Q: The target is acyl carrier protein from Helicobacter: MENTIEKRIYRILSSVLDMCVDESTHICMENCEQWSSLAHIDIVMSVEEEFGICFKESDLASIVSQESLILKVQEILSHNKKAL

The starting antibody Fv is: VH: EVQLLESGGGLVQPGGSLRLSCAASGFTFSSALMSWVRQAPGKGLEWVSSIWSVANFIYYADSVKGRFTISRDNSKNTLYLQMNSLRAEDTAVYYCARPNYYGETGERLGFVWGQGTTVTVSS VL: QAVLTQPASLSASPGASASLTCTLRSGINVGLKTIYWYQQKPGSPPQYLLRYKSDDVKQQGSGVPSRFSGSKDASANAGILLISGLQSEDEADYYCMIRRVLILVFGGGTKLTVL

In silico complex, binder last:
């Protein structure tokens, strides 16, 4: 699965954080000092650009880890499909 | 439809002040990245300032830092640029801009530019 | 060194193709950036054409003809706007842009002349 949602998000995280991120890394803002507030903004903006989505203000508080980011993106994309 | 309407431009002497406004509609304003971009006569596009209220991030070009203040009023869907200590090199058309996102229905909305408002700083 | 470099001018014949380049400064990898393209005609605001990151991550602006397309030349560290089947109305200034966090960085623009 070369271009799954997960792999695309790992690529963004790896680029912004300047580290190797994959399914085994389990990083979050609390355990990864490179995931600063500035990096978080770049991650959020880069994910919006990548997937053509818009995070709601209420969503941003919950997006603090590679897993929660993946789940929120999946949720938004699934909802957008149903609206079409 | 997404719309951006700039106002507040005019003729002002060096050292003067102006406040630009940008009325926004057709999208969720409160979570959007908003920017001011200017174009001096016969010149290219120059980024001036951005604001993203979700994270309270505000950035300015070095050429305007300390003189210009970007702000927004989400209850009025309005973006502002307070310009103080104006100089001749601030003469330009000022555009309000909104980055491109999908709409809630999957529509491709495009990077939206307003029509611009002209600021002339002249003795 | 400018962050984005575009040639100042380019000429091409009607019906031909024009390839407009947007070269990123050393240290910024074109493969990691979404390149935005704008068209501006005299007396008008810029108009969004398209954005391109990869063949899987791209967007054509509303009403923009399919003869406008984006690509990248990784070896030149450059984004490319291709305009095929050139028409006289394609004569305009063309700007590229990238986002660096909250900063919008524009190229200097290319004046395309259709002769």
């Amino acid at each position: 699965m070369e271009n799954t949602i997960e792999k695309r998000i790992y690529r963004i995280l790896s680029s912004v954080l300047d580290m190797c991120v994959d399914e085994s890394t389990h990083i979050c803002m609390e355990n990864c000092e490179q995931w600063s507030s500035l990096a978080h903004i770049d991650i959020v903006m880069s994910v919006e650009e990548e997937f053509g989505i818009c995070f709601k203000e209420s969503d941003l508080a919950s997006i603090v880890s590679q897993e929660s980011l993946i789940l929120k993106v999946q949720e938004i994309l699934s909802h957008n499909k149903k609206a079409l | 439809e997404v719309q951006l309407l700039e106002s507040g431009g005019g003729l002002v002497q060096p050292g003067g002040s102006l406040r630009l406004s940008c009325a926004a509609s057709g999208f969720t304003f409160s979570s959007a990245l908003m920017s001011w971009v200017r174009q001096a006569p016969g010149k290219g596009l120059e980024w001036v300032s951005s604001i993203w209220s979700v994270a309270n991030f505000i950035y300015y070009a070095d050429s305007v830092k300390g003189r210009f203040t970007i702000s927004r009023d989400n209850s009025k869907n309005t973006l502002y640029l307070q310009m103080n200590s104006l100089r001749a090199e601030d003469t330009a058309v000022y555009y309000c801009a909104r980055p491109n996102y999908y709409g809630e229905t999957g529509e491709r909305l495009g990077f939206v530019w307003g029509q611009g408002t002209t600021v002339t700083v002249s003795s | 060194q400018a962050v984005l470099t575009q040639p100042a001018s380019l000429s091409a014949s009607p019906g031909a193709s024009a390839s407009l380049t947007c070269t990123l400064r050393s240290g910024i990898n074109v493969g990691l950036k979404t390149i935005y393209w704008y068209q501006q005609k005299p007396g008008s605001p810029p108009q969004y054409l398209l954005r391109y990151k990869s063949d899987d991550v791209k967007q054509q602006g509303s009403g923009v003809p399919s003869r406008f397309s984006g690509s990248k030349d990784a070896s030149a560290n450059a984004g490319i706007l291709l305009i095929s089947g050139l028409q006289s109305e394609d004569e305009a200034d063309y700007y590229c842009m990238i986002r660096r966090v909250l900063i919008l960085v524009f190229g200097g623009g290319t004046k395309l002349t259709v002769l």

A: All structures and outcomes here are computed, and none has been checked by experiment.

Q: Numbering each chain sequentially, the first mutant has W to Y at position 52 and Y to E at position 102 of VH. W52, in CDR-H2, rests on target I41, V44, M45 and L60, while Y102, in CDR-H3, grazes target I53. What happens?

A: Predicted affinity rises, and this becomes the baseline. Y52 keeps all those partners except V44, and E102 just brushes target C54. Neither mutation can be credited alone.

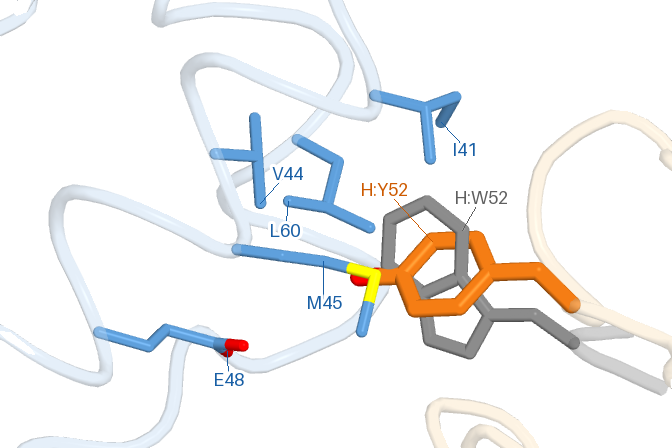
VH W to Y at position 52, old side chain gray and new orange, with target I41, V44, M45, E48 and L60 in blue. The close-ups each come from a single predicted structure, whose polar contacts are dashed; only those that persist from model to model count as bonds in the text.

Q: VH Y52 lies against target I41, M45 and L60. What about Y to T there?

A: It is computed to be unfavorable. The binder sits differently, with T52 against target E57. Threonine is probably too short to cover the hydrophobic patch.

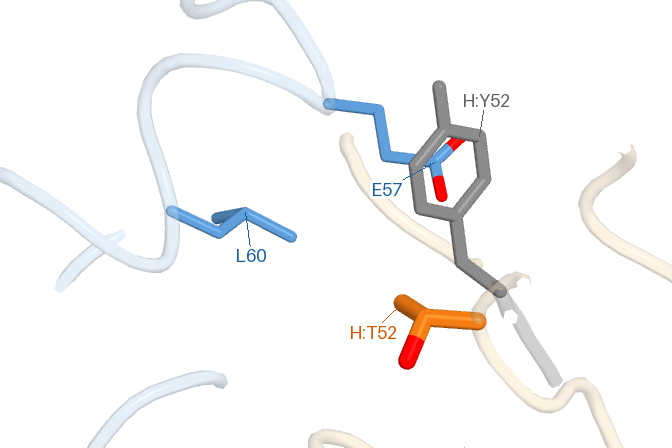
VH Y to T at position 52, with target E57 and L60 and the old binder overlaid on the new pose.

Q: And F to Y at position 57 of VH, a CDR-H2 contact with target I41?

A: That is predicted to be harmless but no gain, so F57 stays. Tyrosine also meets I41, and its hydroxyl seems to add little.

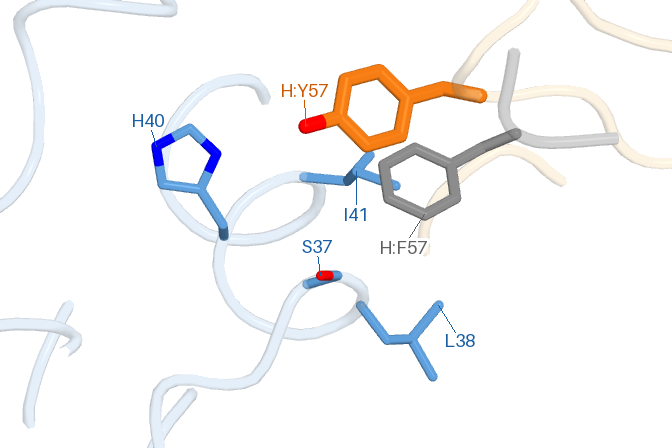
VH F to Y at position 57, with target S37, L38, H40 and I41.

Q: What if that same I41 contact gets F to R at position 57?

A: Predicted affinity falls. Arginine still reaches I41, but a flexible, charged chain likely suits isoleucine less than either aromatic ring.

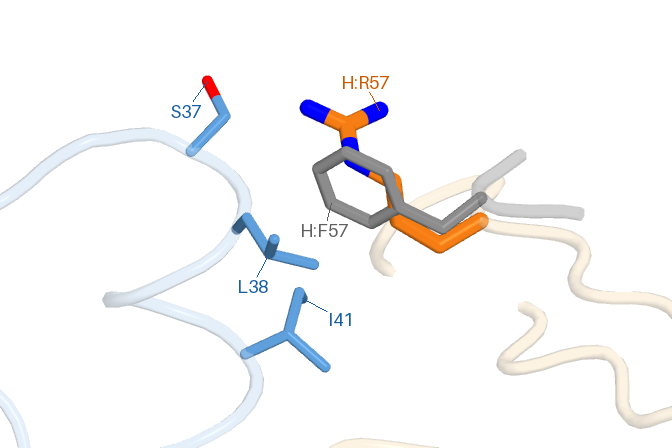
VH F to R at position 57, with target S37, L38 and I41.

Q: In CDR-H1, VH L33 touches target M45. How does L to P at position 33 fare?

A: The calculation disfavors it. Proline retains M45 and VL Y36 gains target E49, but VH Y52 loses target L60. Proline's constrained backbone may disturb the neighboring loops.

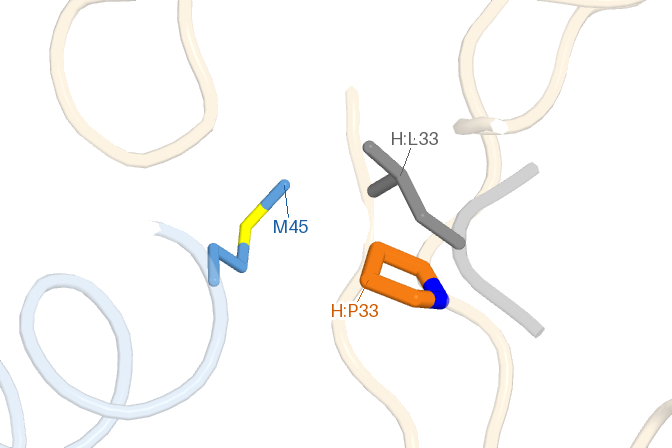
VH L to P at position 33, with target M45.

Q: VL R99, in CDR-L3, forms salt bridges with target D42 and E49, hydrogen-bonds to S46 and leans on M45. What does R to Q at position 99 do?

A: It is predicted to be very harmful, and the binder can no longer be placed reliably. Neutral glutamine cannot form those salt bridges, which probably anchor the complex.

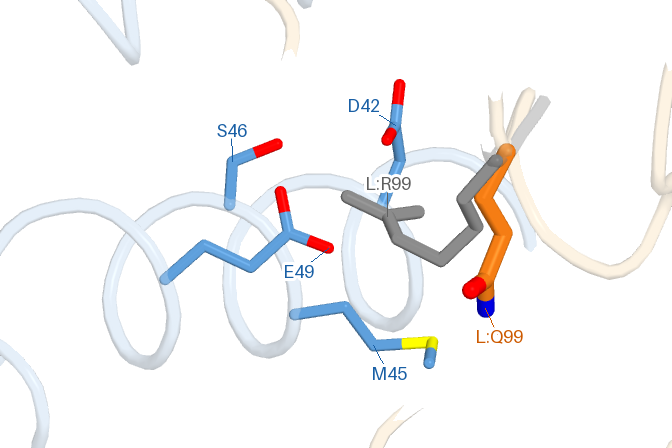
VL R to Q at position 99, with target D42, M45, S46 and E49.

Q: Take Y to M at position 52 with S to K at position 53, both in VH. Y52 covers target I41, M45 and L60, and S53 skims E57.

A: Predicted affinity falls steeply. The modelled arrangement is too uncertain to show new contacts, and this pair alone cannot say which mutation is responsible.

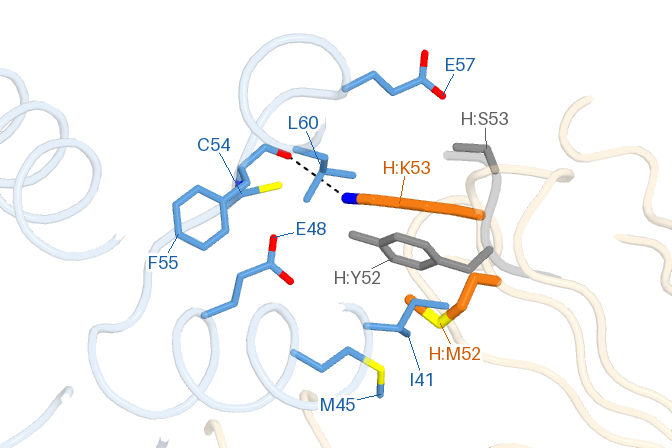
VH Y to M at position 52 and S to K at position 53, with target residues including I41, M45, E57 and L60.

Q: What about S to I at position 31 with Y to H at position 52 of VH? S31, in CDR-H1, contacts target E57, and Y52 has the same hydrophobic partners.

A: The pair is computed to be unfavorable. I31 meets target K56 and E57, and VH Y101 gains target C54, but H52 keeps only I41. The lost hydrophobic coverage may outweigh the additions, though the mutations are not separated.

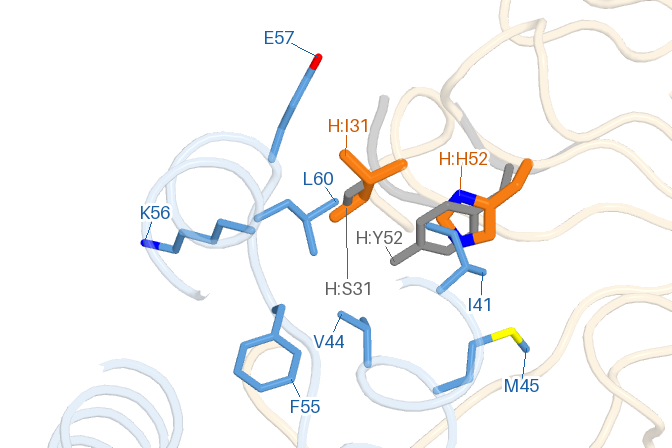
VH S to I at position 31 and Y to H at position 52, with target residues including I41, M45, K56 and E57.

Q: Back at VL R99, with its target partners D42, M45, S46 and E49, how does R to M do?

A: It is strongly disfavored by the calculation, with no dependable placement of the binder. Methionine is long but, like glutamine, uncharged, suggesting that this acidic site needs arginine's charged tip.

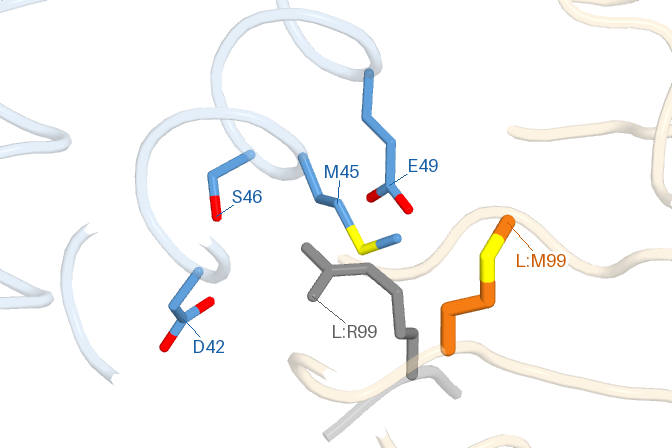
VL R to M at position 99, with target D42, M45, S46 and E49.

Q: And Y to M at position 52 of VH by itself, replacing the ring on target I41, M45 and L60?

A: Predicted affinity falls sharply even with VH S53 intact. Methionine holds I41 and L60 but loses M45. Hydrophobicity alone apparently cannot replace a broad, rigid ring.

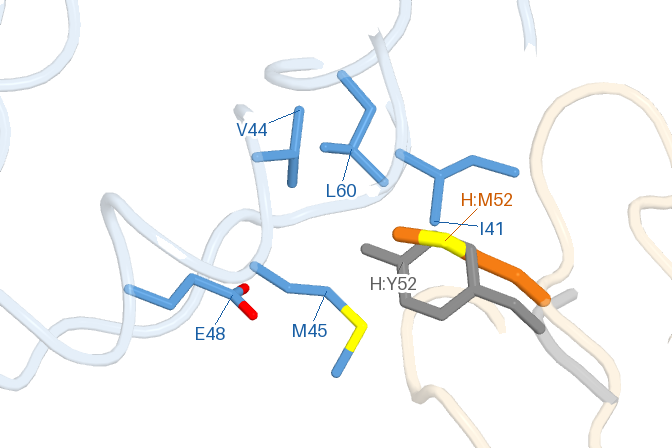
VH Y to M at position 52, with target I41, V44, M45, E48 and L60.

Q: VH S30, in CDR-H1, only just reaches target E57. What comes of S to L at position 30?

A: It is predicted to be helpful and joins the baseline. The binder shifts, yet leucine has no consistent target partner, so its contacts do not explain the gain.

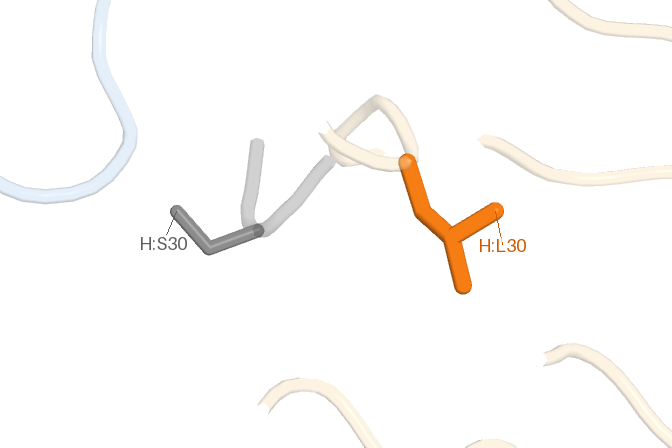
VH S to L at position 30, with the old binder overlaid on the new pose and no target residue near enough to draw.

Q: VH Y52 now rests on target I41 and M45. How about Y to R there?

A: This is predicted to be harmful. Arginine trades those contacts for a salt bridge with target E48. VH E102 gains a backbone hydrogen bond to target G52, and VL L102 meets M45, but these seemingly cannot repay the loss of the ring.

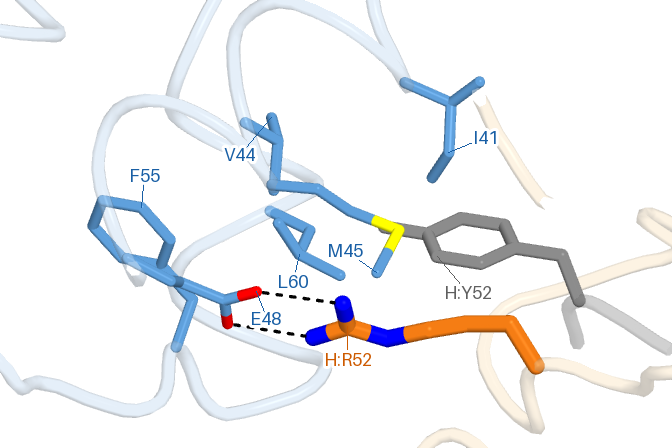
VH Y to R at position 52, with target residues including I41, M45 and E48.

Q: In VH, L33 contacts target M45 and S53 hydrogen-bonds to target E57. What of L to N at position 33 plus S to T at position 53?

A: The calculation disfavors them. N33 scarcely reaches M45 and T53 has no stable contact, although VL L102 picks up M45. Either loss could be the cause.

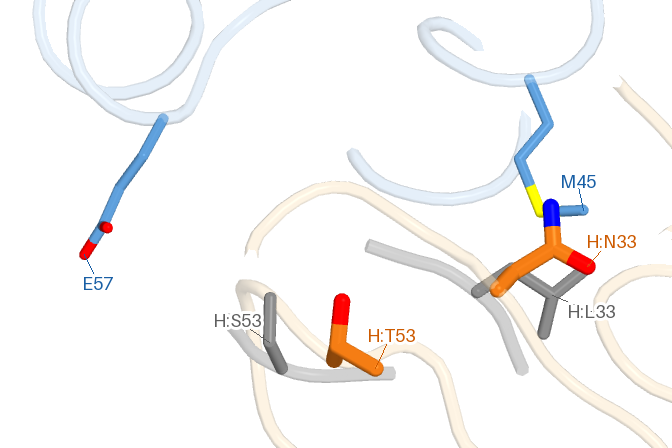
VH L to N at position 33 and S to T at position 53, with target M45 and E57.

Q: What does L to M at position 102 of VL do, where CDR-L3 touches target I41?

A: Predicted affinity is about unchanged, and the baseline keeps leucine. Methionine touches I41 too, so either hydrophobic chain seems adequate.

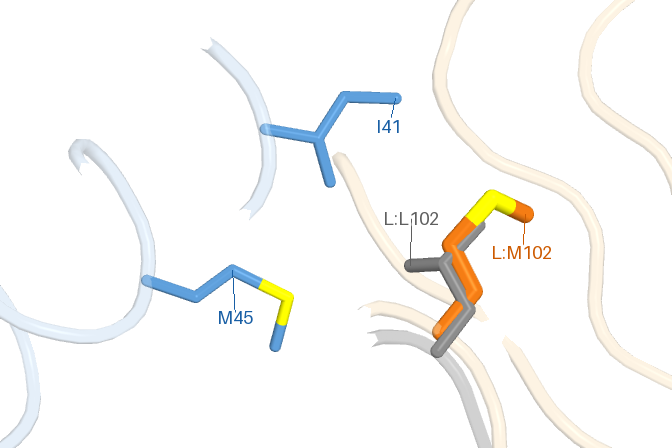
VL L to M at position 102, with target I41 and M45.

Q: VL T34, in CDR-L1, lightly brushes target E49. How does T to F at position 34 fare?

A: It is computed to be favorable and enters the baseline. The ring lies against target E49 and E50, plausibly covering their side-chain carbons. As the binder shifts, VH Y52 contacts and hydrogen-bonds to target E48, and VH E102 bonds backbone to backbone with target G52. Contacts with target S37 and L38 go, as does that of VL V57 with E50.

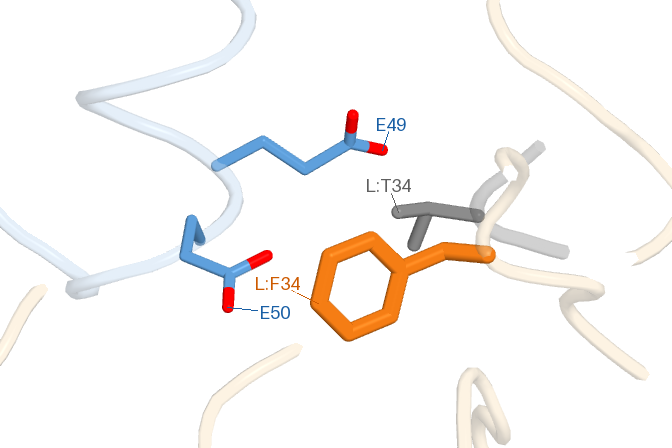
VL T to F at position 34, with target E49 and E50.

Q: With VL F34 against those two glutamates, what about F to R?

A: Predicted affinity falls a long way, although arginine forms salt bridges with both. The binder moves, and CDR-L3 regains target L38 and I41. However, VH Y52 no longer rests on E48, VH Y101 leaves G52, and the VH E102 backbone bond breaks. Shape probably matters more here than matching charge.

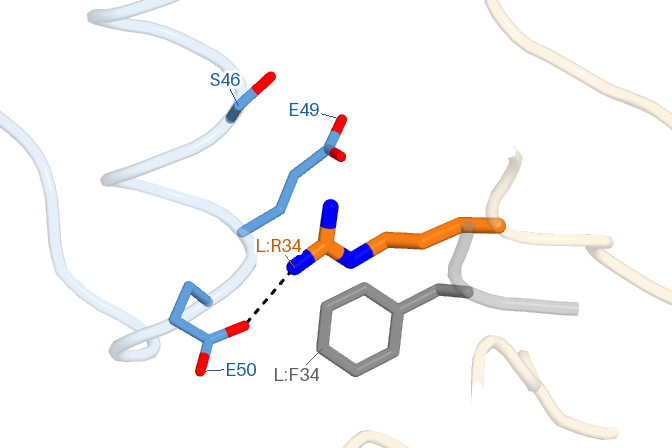
VL F to R at position 34, with target S46, E49 and E50.

Q: Consider E to Y at position 102 of VH with F to T at position 34 of VL. E102 bonds to target G52, and F34 covers target E49 and E50.

A: Together they are predicted to be very harmful. Y102 touches target G52, I53 and C54 without the backbone bond, and T34 merely grazes E49. Some earlier VL contacts return, but VH Y52 loses E48 and VH Y101 loses G52. Removing F34 likely contributes, while the share of position 102 remains unresolved.

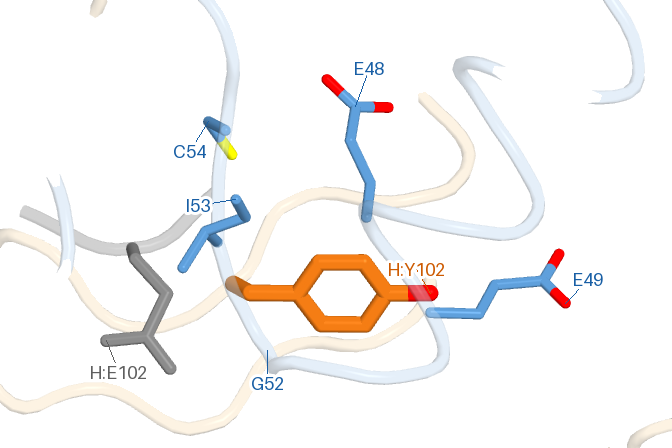
VH E to Y at position 102, with target E48, E49, G52, I53 and C54 and the old binder overlaid on the new pose.

Q: Which design ranks highest overall?

A: It has S to L at position 30, W to Y at position 52 and Y to E at position 102 in VH, plus T to F at position 34 in VL. Its interface is confidently modelled, and its predicted affinity is far above the start's.

Its sequence is: VH: EVQLLESGGGLVQPGGSLRLSCAASGFTFLSALMSWVRQAPGKGLEWVSSIYSVANFIYYADSVKGRFTISRDNSKNTLYLQMNSLRAEDTAVYYCARPNYEGETGERLGFVWGQGTTVTVSS VL: QAVLTQPASLSASPGASASLTCTLRSGINVGLKFIYWYQQKPGSPPQYLLRYKSDDVKQQGSGVPSRFSGSKDASANAGILLISGLQSEDEADYYCMIRRVLILVFGGGTKLTVL

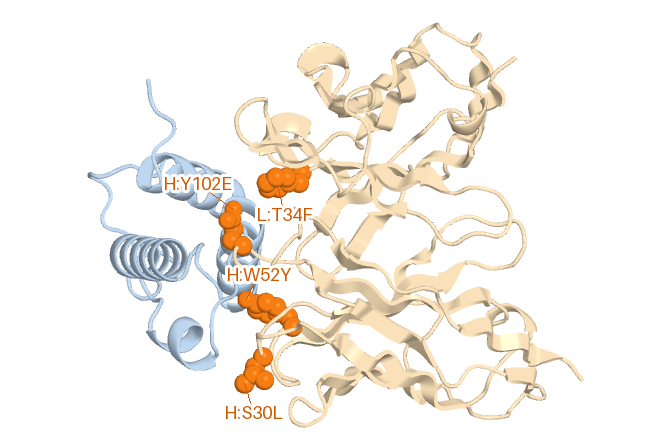
The final complex, target pale blue and binder pale orange, with side chains that differ from the start as orange spheres.

Q: What does this target want from a binder?

A: The predictions favor arginine at VL 99, facing target S46 and E49, and tyrosine at VH 52, spanning target M45 and E48. Around them they prefer leucine at VH 33 on M45, an aromatic ring at VH 57 on I41, and phenylalanine at VL 34 over E49 and E50. VL 102 accepts leucine or methionine. Leucine at VH 30 is favored without a steady contact, while glutamate at VH 102 is supported only in combination.

They disfavor removing the charge at VL 99, putting proline at VH 33, and exchanging the VH 52 ring for a small or flexible chain. Although the target is acidic, arginine at VH 52, VH 57 or VL 34 lowers predicted affinity, even where it makes new salt bridges.